# Mutating a minibinder against a CinA-like protein

The target was a CinA-like protein from a bioreactor metagenome, possibly a single domain of it.

Target sequence: METTVGQDLLNKKLSLALAESCTGGLITSRLTDIPGSSNYLCGSIVCYSNEVKIQQIGVDRDIIREHGAVSQETAIAMAIGIRQKFKTSIGVGVTGIAGPGGATSEKPVGLVYLAIDGPSGHQCYKHQFIGHRTEIKFRASQAALDMIRHYVHGLTLQEDI

Starting binder sequence: DIPPDDLAAFDTPEELVLHLYFDMISPVFDAVKAKYGPKSFDEYEALHARNAEVRRIYRRHYRRFLRRARREVRRWRALQ

Structure prediction before any mutation:
Amino acid sequence: METTVGQDLLNKKLSLALAESCTGGLITSRLTDIPGSSNYLCGSIVCYSNEVKIQQIGVDRDIIREHGAVSQETAIAMAIGIRQKFKTSIGVGVTGIAGPGGATSEKPVGLVYLAIDGPSGHQCYKHQFIGHRTEIKFRASQAALDMIRHYVHGLTLQEDI
Amino acid sequence: DIPPDDLAAFDTPEELVLHLYFDMISPVFDAVKAKYGPKSFDEYEALHARNAEVRRIYRRHYRRFLRRARREVRRWRALQ
């Protein structure tokens, strides 16, 4: 998946930045395993604490207070914030609960929000993954790569107008 | 079957097989949850270890996964 995502970004001359929480930098690490990823990948921040999301990514403190760190609103704010901070074509935000702890009655282990922001606006996808911590992190990284691939292909259709 | 554009996006047959394996685990967990009510994956694993019917549910889905994986890897190789 990493190779295809990288080629799609390069072919469209799009740059990428990521704000990763529950994935711990795994999406970025997978992309950097492919030689030449520096040609589209600007950088990423592992924003594991709420204060890092607020201070380094620019997530509004009120969003986290009202909706929590694991929410579509926070994921979208992370994607927008990292895109603005790094001045990239595309920003990605990932927040969720890899477990075994961190769940509430409303937000179970395996809940992950994936957000993307770019030239055609932002989108957010809610996932409920089944598995242990490392499997949830991997599945979230795979879903994030697939989200980027589909988003970039959607820009191709808009450009053909 | 996986759409050709989605199938071609996998870098290796191992990546594709792992994706299909995770697609198999979710319905196994749901089928066991419907019958025995485990609320977490840890509880499911404990049931799997001690309950022969849970192991039979897993093996049924695992055999379907193996057939699907062989088919999809063959299709993936044809796109390379």

All structures and binding outcomes below were predicted by computation, and none was measured.

## Step 1: Asp5Phe and Ala9Lys

Both mutations lay in the binder's first helix. The backbone of Asp5 hydrogen-bonded to target Arg149, while Ala9 nestled against target Met1, Thr4 and Arg149 and made backbone hydrogen bonds with Met1 and Thr4.

Predicted affinity fell sharply, so the starting design remained the reference, the best design so far. The variant could not be placed reliably on the target. Lysine may have been too long for alanine's niche and repelled by Arg149, although Asp5Phe could also have been responsible.

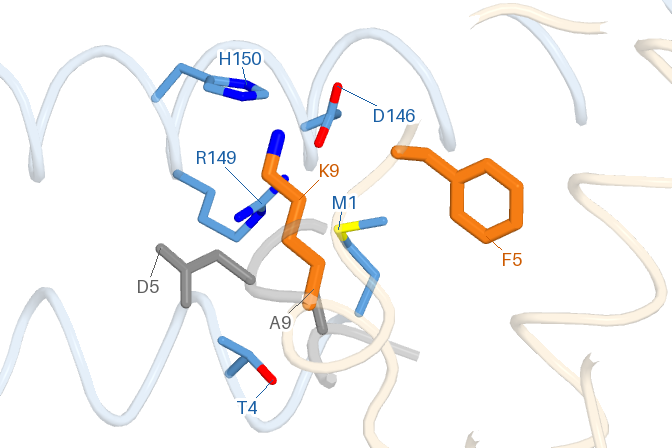
Asp5Phe and Ala9Lys overlaid on the reference pose near target Met1, Thr4 and Arg149, with old side chains gray, new ones orange and target residues blue. Dashes in these pictures mark polar contacts in a single prediction; the text goes by what most predictions agree on, which may be fewer bonds.

## Step 2: Ala9Gln and Asp42Leu

Binder Ala9, beside the target's N-terminus, became glutamine. In the binder's third helix, Asp42, which hydrogen-bonded to target His132, became leucine.

The pair was predicted to be strongly deleterious and was discarded. Again no dependable binding mode emerged. Glutamine might have crowded position 9, and leucine could not supply aspartate's side-chain hydrogen bond.

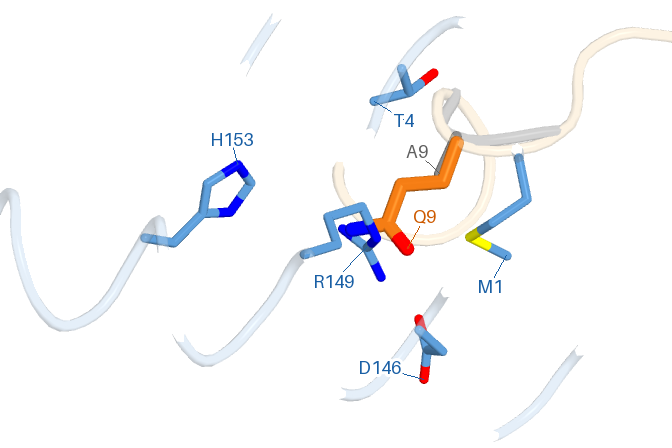
Ala9Gln overlaid on the reference pose near target Met1, Thr4 and Arg149.

## Step 3: Pro27Ala

Pro27 sat in the binder's second helix and had no lasting contact with the target.

With alanine there, predicted affinity was higher, and this variant became the reference. Ala27 made no steady contact either, but neighboring Ser26 gained a hydrogen bond to target Arg139, while Asp42 lost its bond to target His132. Proline lacks the amide hydrogen that helices use for backbone bonding, so its replacement plausibly let the helix settle better against the target.

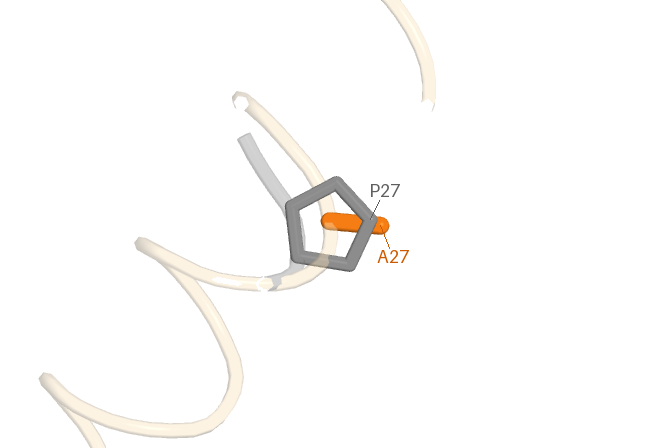
Pro27Ala, with no target residue near enough to be shown.

## Step 4: Asp30Tyr and Pro38Gln

Binder Asp30 lay in the second helix and Pro38 in the loop after it. Neither touched the target consistently.

Predicted affinity was far lower, and the reference was unchanged. The modelled complex was too uncertain to interpret, and the original contacts offered no explanation for the loss.

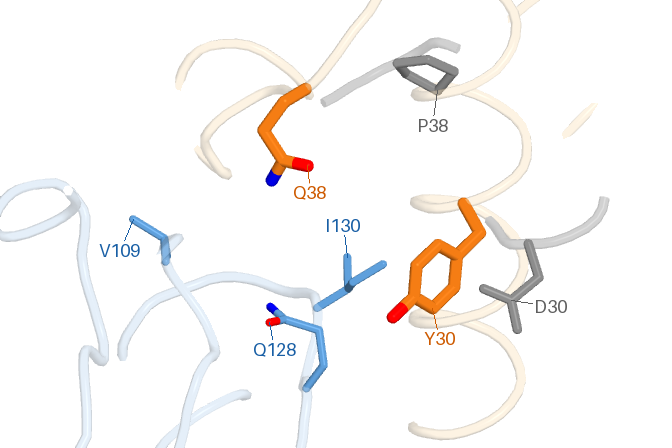
Asp30Tyr and Pro38Gln, shown with target Val109, Gln128 and Ile130.

## Step 5: Asp30Tyr and Asp42Glu

The same tyrosine mutation, at a binder position without steady contacts, was paired with a longer acid at position 42. In the reference, Asp42 only grazed target His132.

Predicted affinity rose, and both mutations were carried forward. Tyr30 packed against target Ile130, as Ser26 now did too, while Glu42 lay against target His132 and hydrogen-bonded to it. Binder Ala9 stopped packing on target Thr4. The ring probably covered exposed hydrophobic surface, and glutamate's extra methylene probably brought the histidine within reach, but their contributions could not be separated.

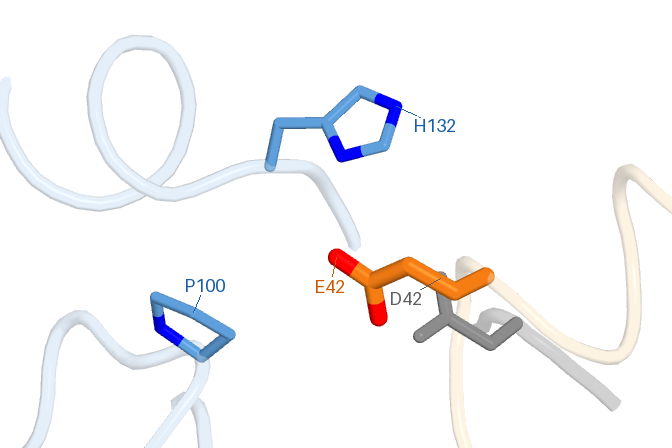
Asp42Glu beside target Pro100 and His132.

## Step 6: Glu15Tyr and Tyr30Trp

Glu15, in the binder's second helix, formed a salt bridge with target Arg30 and hydrogen bonds with target Gln142 and the Met1 backbone. It also packed on Met1, near the like-charged target Glu2. Binder Tyr30 rested on target Ile130.

These mutations lowered predicted affinity greatly and were dropped. No credible pose was obtained. Removing the charge from Glu15's polar network was a likely cause, though tryptophan's bulk may have contributed.

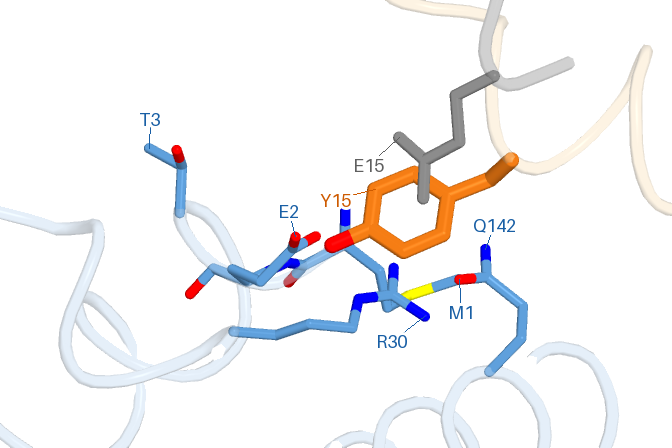
Glu15Tyr overlaid on the reference pose among target Met1, Glu2, Thr3, Arg30 and Gln142.

## Step 7: Asp5Thr

Binder Asp5, which bonded to target Arg149 through its backbone, was now mutated alone.

Threonine was predicted to be deleterious, and the reference stood. Thr5 had no stable contact, and binder Asp6 lost its hydrogen bond to target His150 and moved away from target Asp146. New packing of binder Phe10 on target Met1 and binder Glu15 on target Gln142 did not compensate. Aspartate often stabilizes the start of a helix, so it may have positioned this segment, a role that would also fit the result with phenylalanine.

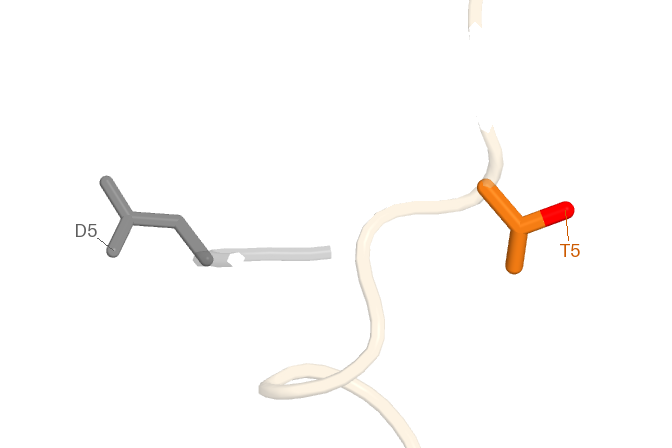
Asp5Thr, with the reference binder overlaid on the variant's pose and no target residue close enough to show.

## Step 8: Phe29Gln

Phe29, in the binder's second helix, packed against target Ile130.

This single mutation produced a large fall in predicted affinity and was rejected. Gln29 still reached the isoleucine, but binder Ser26 and Tyr30 no longer did, and Glu42 lost its hydrogen bond to target His132. The aromatic ring apparently organized the surrounding patch in a way that a flexible, polar side chain could not.

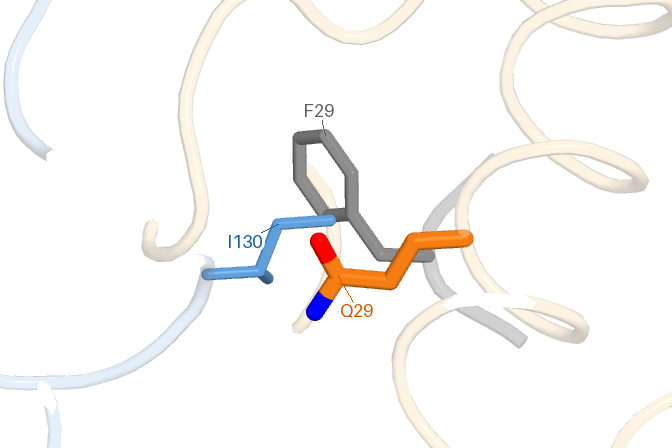
Phe29Gln next to target Ile130.

## Step 9: Glu42Gln and Glu45Leu

Glu42 and Glu45, about a turn apart in the binder's third helix, each packed on target His132 and hydrogen-bonded to it.

Predicted affinity was much lower, so both glutamates stayed. Gln42 and Leu45 scarcely brushed the histidine, although binder Glu15 gained packing on target Gln142. Carboxylates accept hydrogen bonds well and attract a protonated histidine, which may explain the loss, but neither position was tested alone.

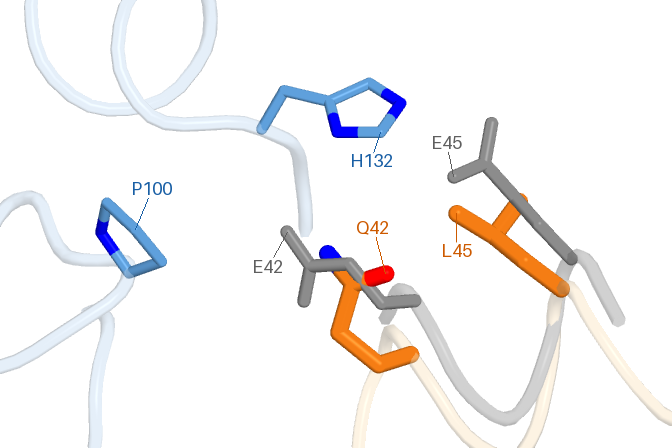
Glu42Gln and Glu45Leu near target Pro100 and His132.

## Step 10: Ala9Val and Glu42Leu

In the reference, binder Ala9 packed on target Arg149 and bonded through its backbone to target Thr4. Binder Glu42 held target His132.

The combination was predicted to be highly deleterious and was set aside. Leu42 hardly met the histidine. Val9 kept the Arg149 packing and engaged target Met1, as did binder Phe10, but the Thr4 bond disappeared. So did the hydrogen bonds from binder Asp5 and Asp6 to target Arg149 and His150. Even valine may therefore have displaced the first helix, though the change at position 42 confounded the comparison.

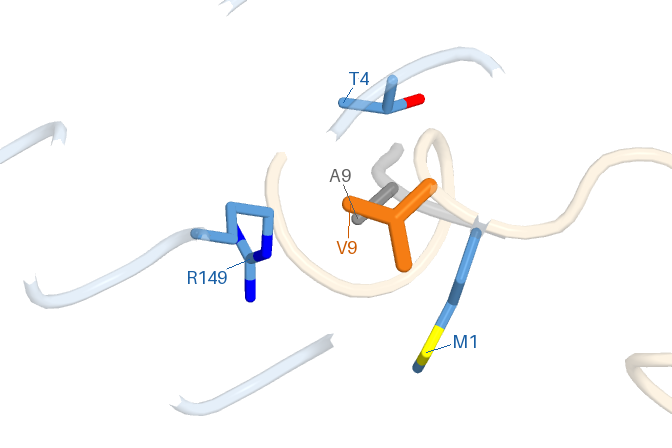
Ala9Val among target Met1, Thr4 and Arg149.

## Step 11: Ala8Leu and Phe41Met

Ala8, in the binder's first helix, made only glancing contact with target Thr4. Phe41, in the third, lay across the target loop of Ile130, Gly131 and His132.

The mutations were predicted to be roughly neutral, and the reference was retained. Leu8 remained peripheral, while Met41 covered Gly131 and His132 but not Ile130. Another sizeable hydrophobic side chain could seemingly do much of phenylalanine's work.

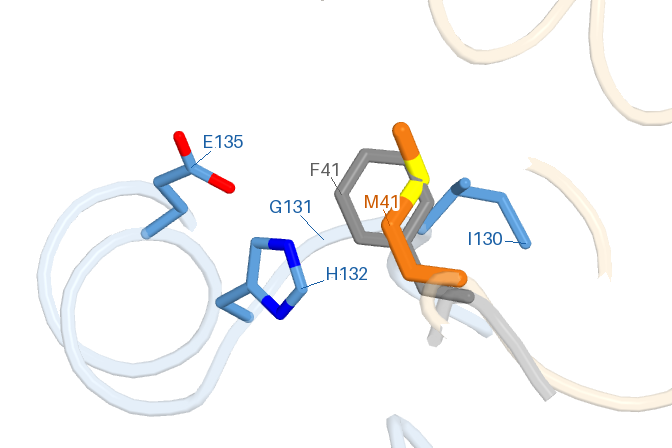
Phe41Met beside target Ile130, Gly131, His132 and Glu135.

## Step 12: Glu15Gln and Glu45Pro

Binder Glu15 linked target Met1, Arg30 and Gln142, and binder Glu45 bonded to target His132.

Predicted affinity dropped steeply, and neither mutation was kept. Gln15 retained the bond to the Met1 backbone and added one to target Glu2, but lost the salt bridge and the Gln142 bond. Pro45 made no steady contact, and binder Glu42 also released the histidine. Binder Ala9 regained packing on target Thr4. Lost charge and a proline-distorted helix were both plausible causes.

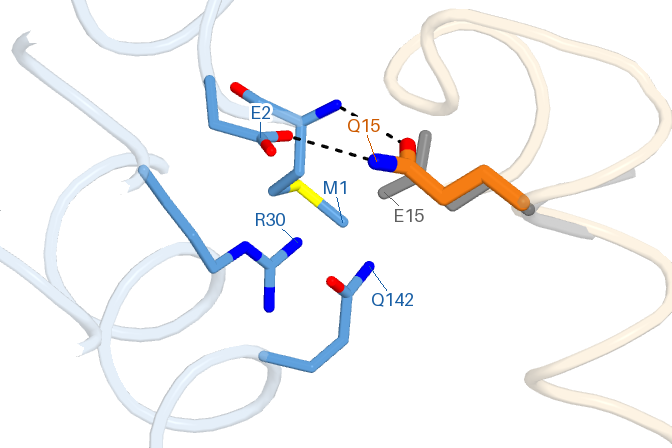
Glu15Gln with target Met1, Glu2, Arg30 and Gln142.

## Step 13: Leu18Phe and Phe22Glu

These residues of the binder's second helix faced a target helix. Leu18 packed on Phe138, and Phe22 on Glu135, Phe138 and Arg139.

Predicted affinity was lower, leaving the reference in place. Phe18 still met Phe138, but Glu22 packed only on Arg139, without a salt bridge. The loss of aromatic coverage at position 22 seemed the likelier cause, although the mutations were not separated.

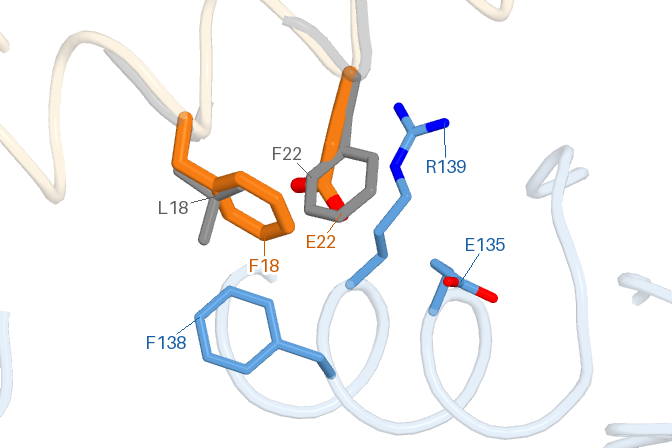
Leu18Phe and Phe22Glu facing target Glu135, Phe138 and Arg139.

## Step 14: Ser26Asp and Pro38Gln

Ser26, in the binder's second helix, touched target Ile130 and hydrogen-bonded to target Arg139. Binder Pro38, in its loop, still had no regular target partner.

The pair was predicted to be beneficial and gave the new reference. Asp26 gave up the Ile130 packing and formed a salt bridge with Arg139, while Gln38 stayed clear of the target. The charge pairing was the more obvious explanation, though it was not isolated. Tyr30 and Gln38 now coexisted despite the outcome of step 4, suggesting that their effects depended on context.

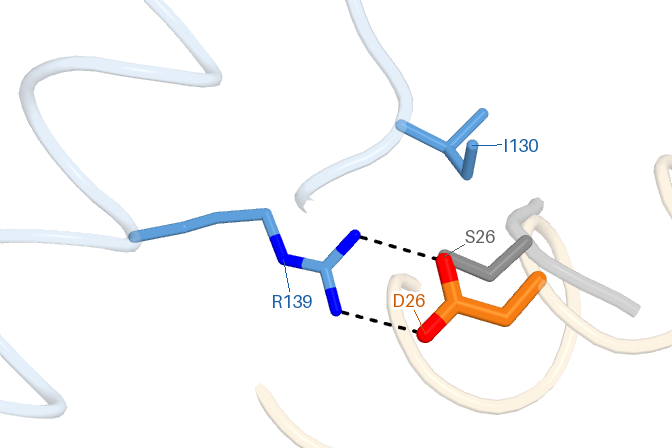
Ser26Asp near target Ile130 and Arg139.

## Step 15: Asp11Glu and Phe41His

Asp11, in the loop after the binder's first helix, hydrogen-bonded to the backbone of target Met1, Glu2 and Thr3 and to the Thr3 side chain. It also packed on Met1 and Thr3. Binder Phe41 covered target Ile130 through His132.

A large fall in predicted affinity followed, and the reference held. Glu11 preserved aspartate's contacts, but binder Ala9 lost a backbone bond to target Met1, and binder Glu15 lost its Met1 packing and its salt bridge with target Arg30. His41 gained a hydrogen bond to His132 but left Ile130. The longer acid may have shifted its neighbors, and histidine's polarity may have added to the cost.

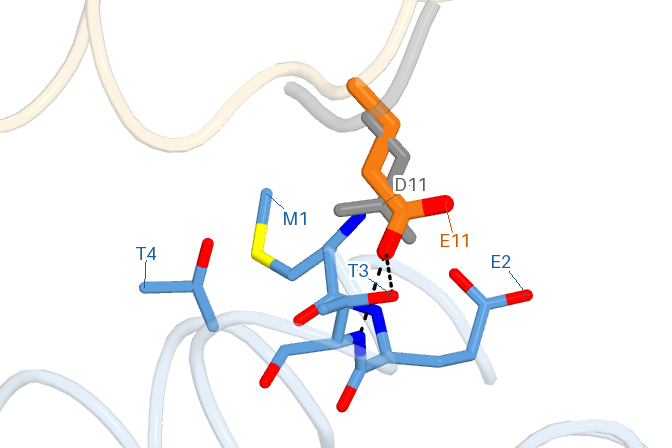
Asp11Glu at target Met1, Glu2, Thr3 and Thr4.

## Step 16: Asp6Thr and Phe10Val

Asp6, in the binder's first helix, formed a salt bridge with target Arg149 and a hydrogen bond with target His150, despite lying near target Asp146. Binder Phe10, in the following loop, only skimmed target Met1 and Gln142.

Predicted affinity was far lower, and the variant, which had no trustworthy pose, was not kept. Threonine could not replace the salt bridge, and valine may have weakened packing within the binder.

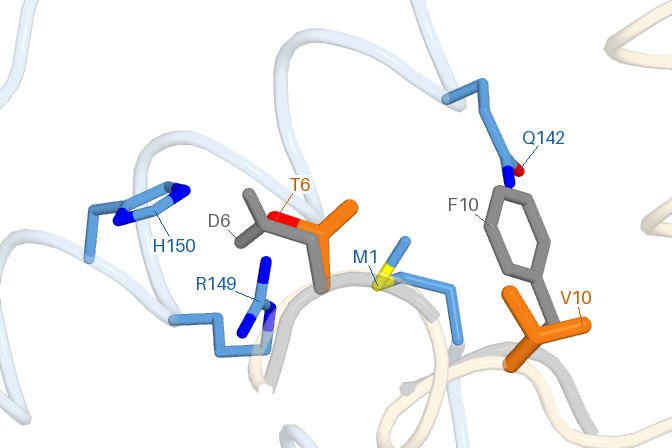
Asp6Thr and Phe10Val overlaid on the reference pose near target Met1, Gln142, Arg149 and His150.

## Step 17: Phe41Ser

Binder Phe41, spanning target Ile130, Gly131 and His132, was mutated by itself.

Predicted affinity fell, and phenylalanine was retained. Ser41 hydrogen-bonded to the Gly131 backbone, but the packing on this loop vanished, and binder Glu45 stopped packing on His132. Alongside the methionine and histidine variants, this suggested that nonpolar bulk mattered more here than an added hydrogen bond.

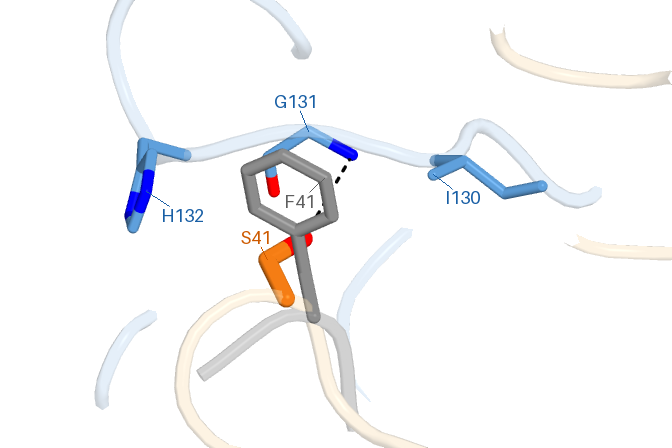
Phe41Ser beside target Ile130, Gly131 and His132.

## The final design and the target's preferences

The best design was the reference from step 14, carrying Ser26Asp, Pro27Ala, Asp30Tyr, Pro38Gln and Asp42Glu. Its interface was modelled with confidence, and its predicted affinity was far higher than that of the starting design.

Final binder sequence: DIPPDDLAAFDTPEELVLHLYFDMIDAVFYAVKAKYGQKSFEEYEALHARNAEVRRIYRRHYRRFLRRARREVRRWRALQ

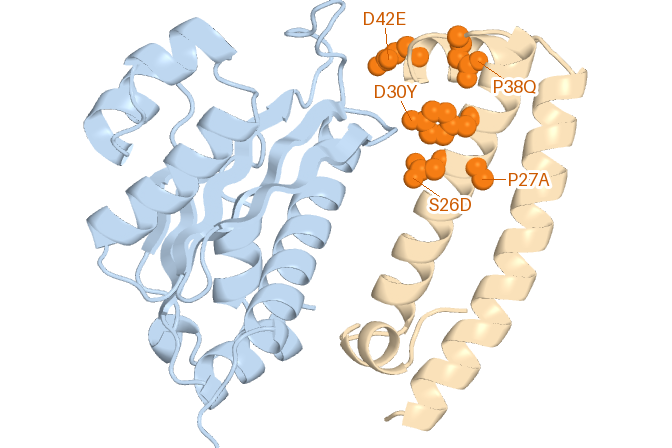
The final complex, with the target pale blue, the binder pale orange and the side chains that differ from the start as orange spheres.

Around the target's N-terminus, Arg30, Arg149 and His150, the predictions favored the binder's original residues: aspartate at 5, 6 and 11, a small alanine at 9 and glutamate at 15. Along the target helix bearing Phe138, they favored hydrophobic packing by binder Leu18 and Phe22, with Asp26 opposite target Arg139 and alanine in place of proline at 27. At the target loop from Ile130 to His132, they favored aromatic binder residues at 29 and 30, a large nonpolar residue at 41, and glutamates at 42 and 45.

The changes to avoid, by these predictions, were enlarging Ala9, neutralizing the interface acids, and exchanging Phe22, Phe29 or Phe41 for polar residues. The evidence was most direct at positions 5, 27, 29 and 41, which were mutated singly; elsewhere the preferences were inferred from paired mutations.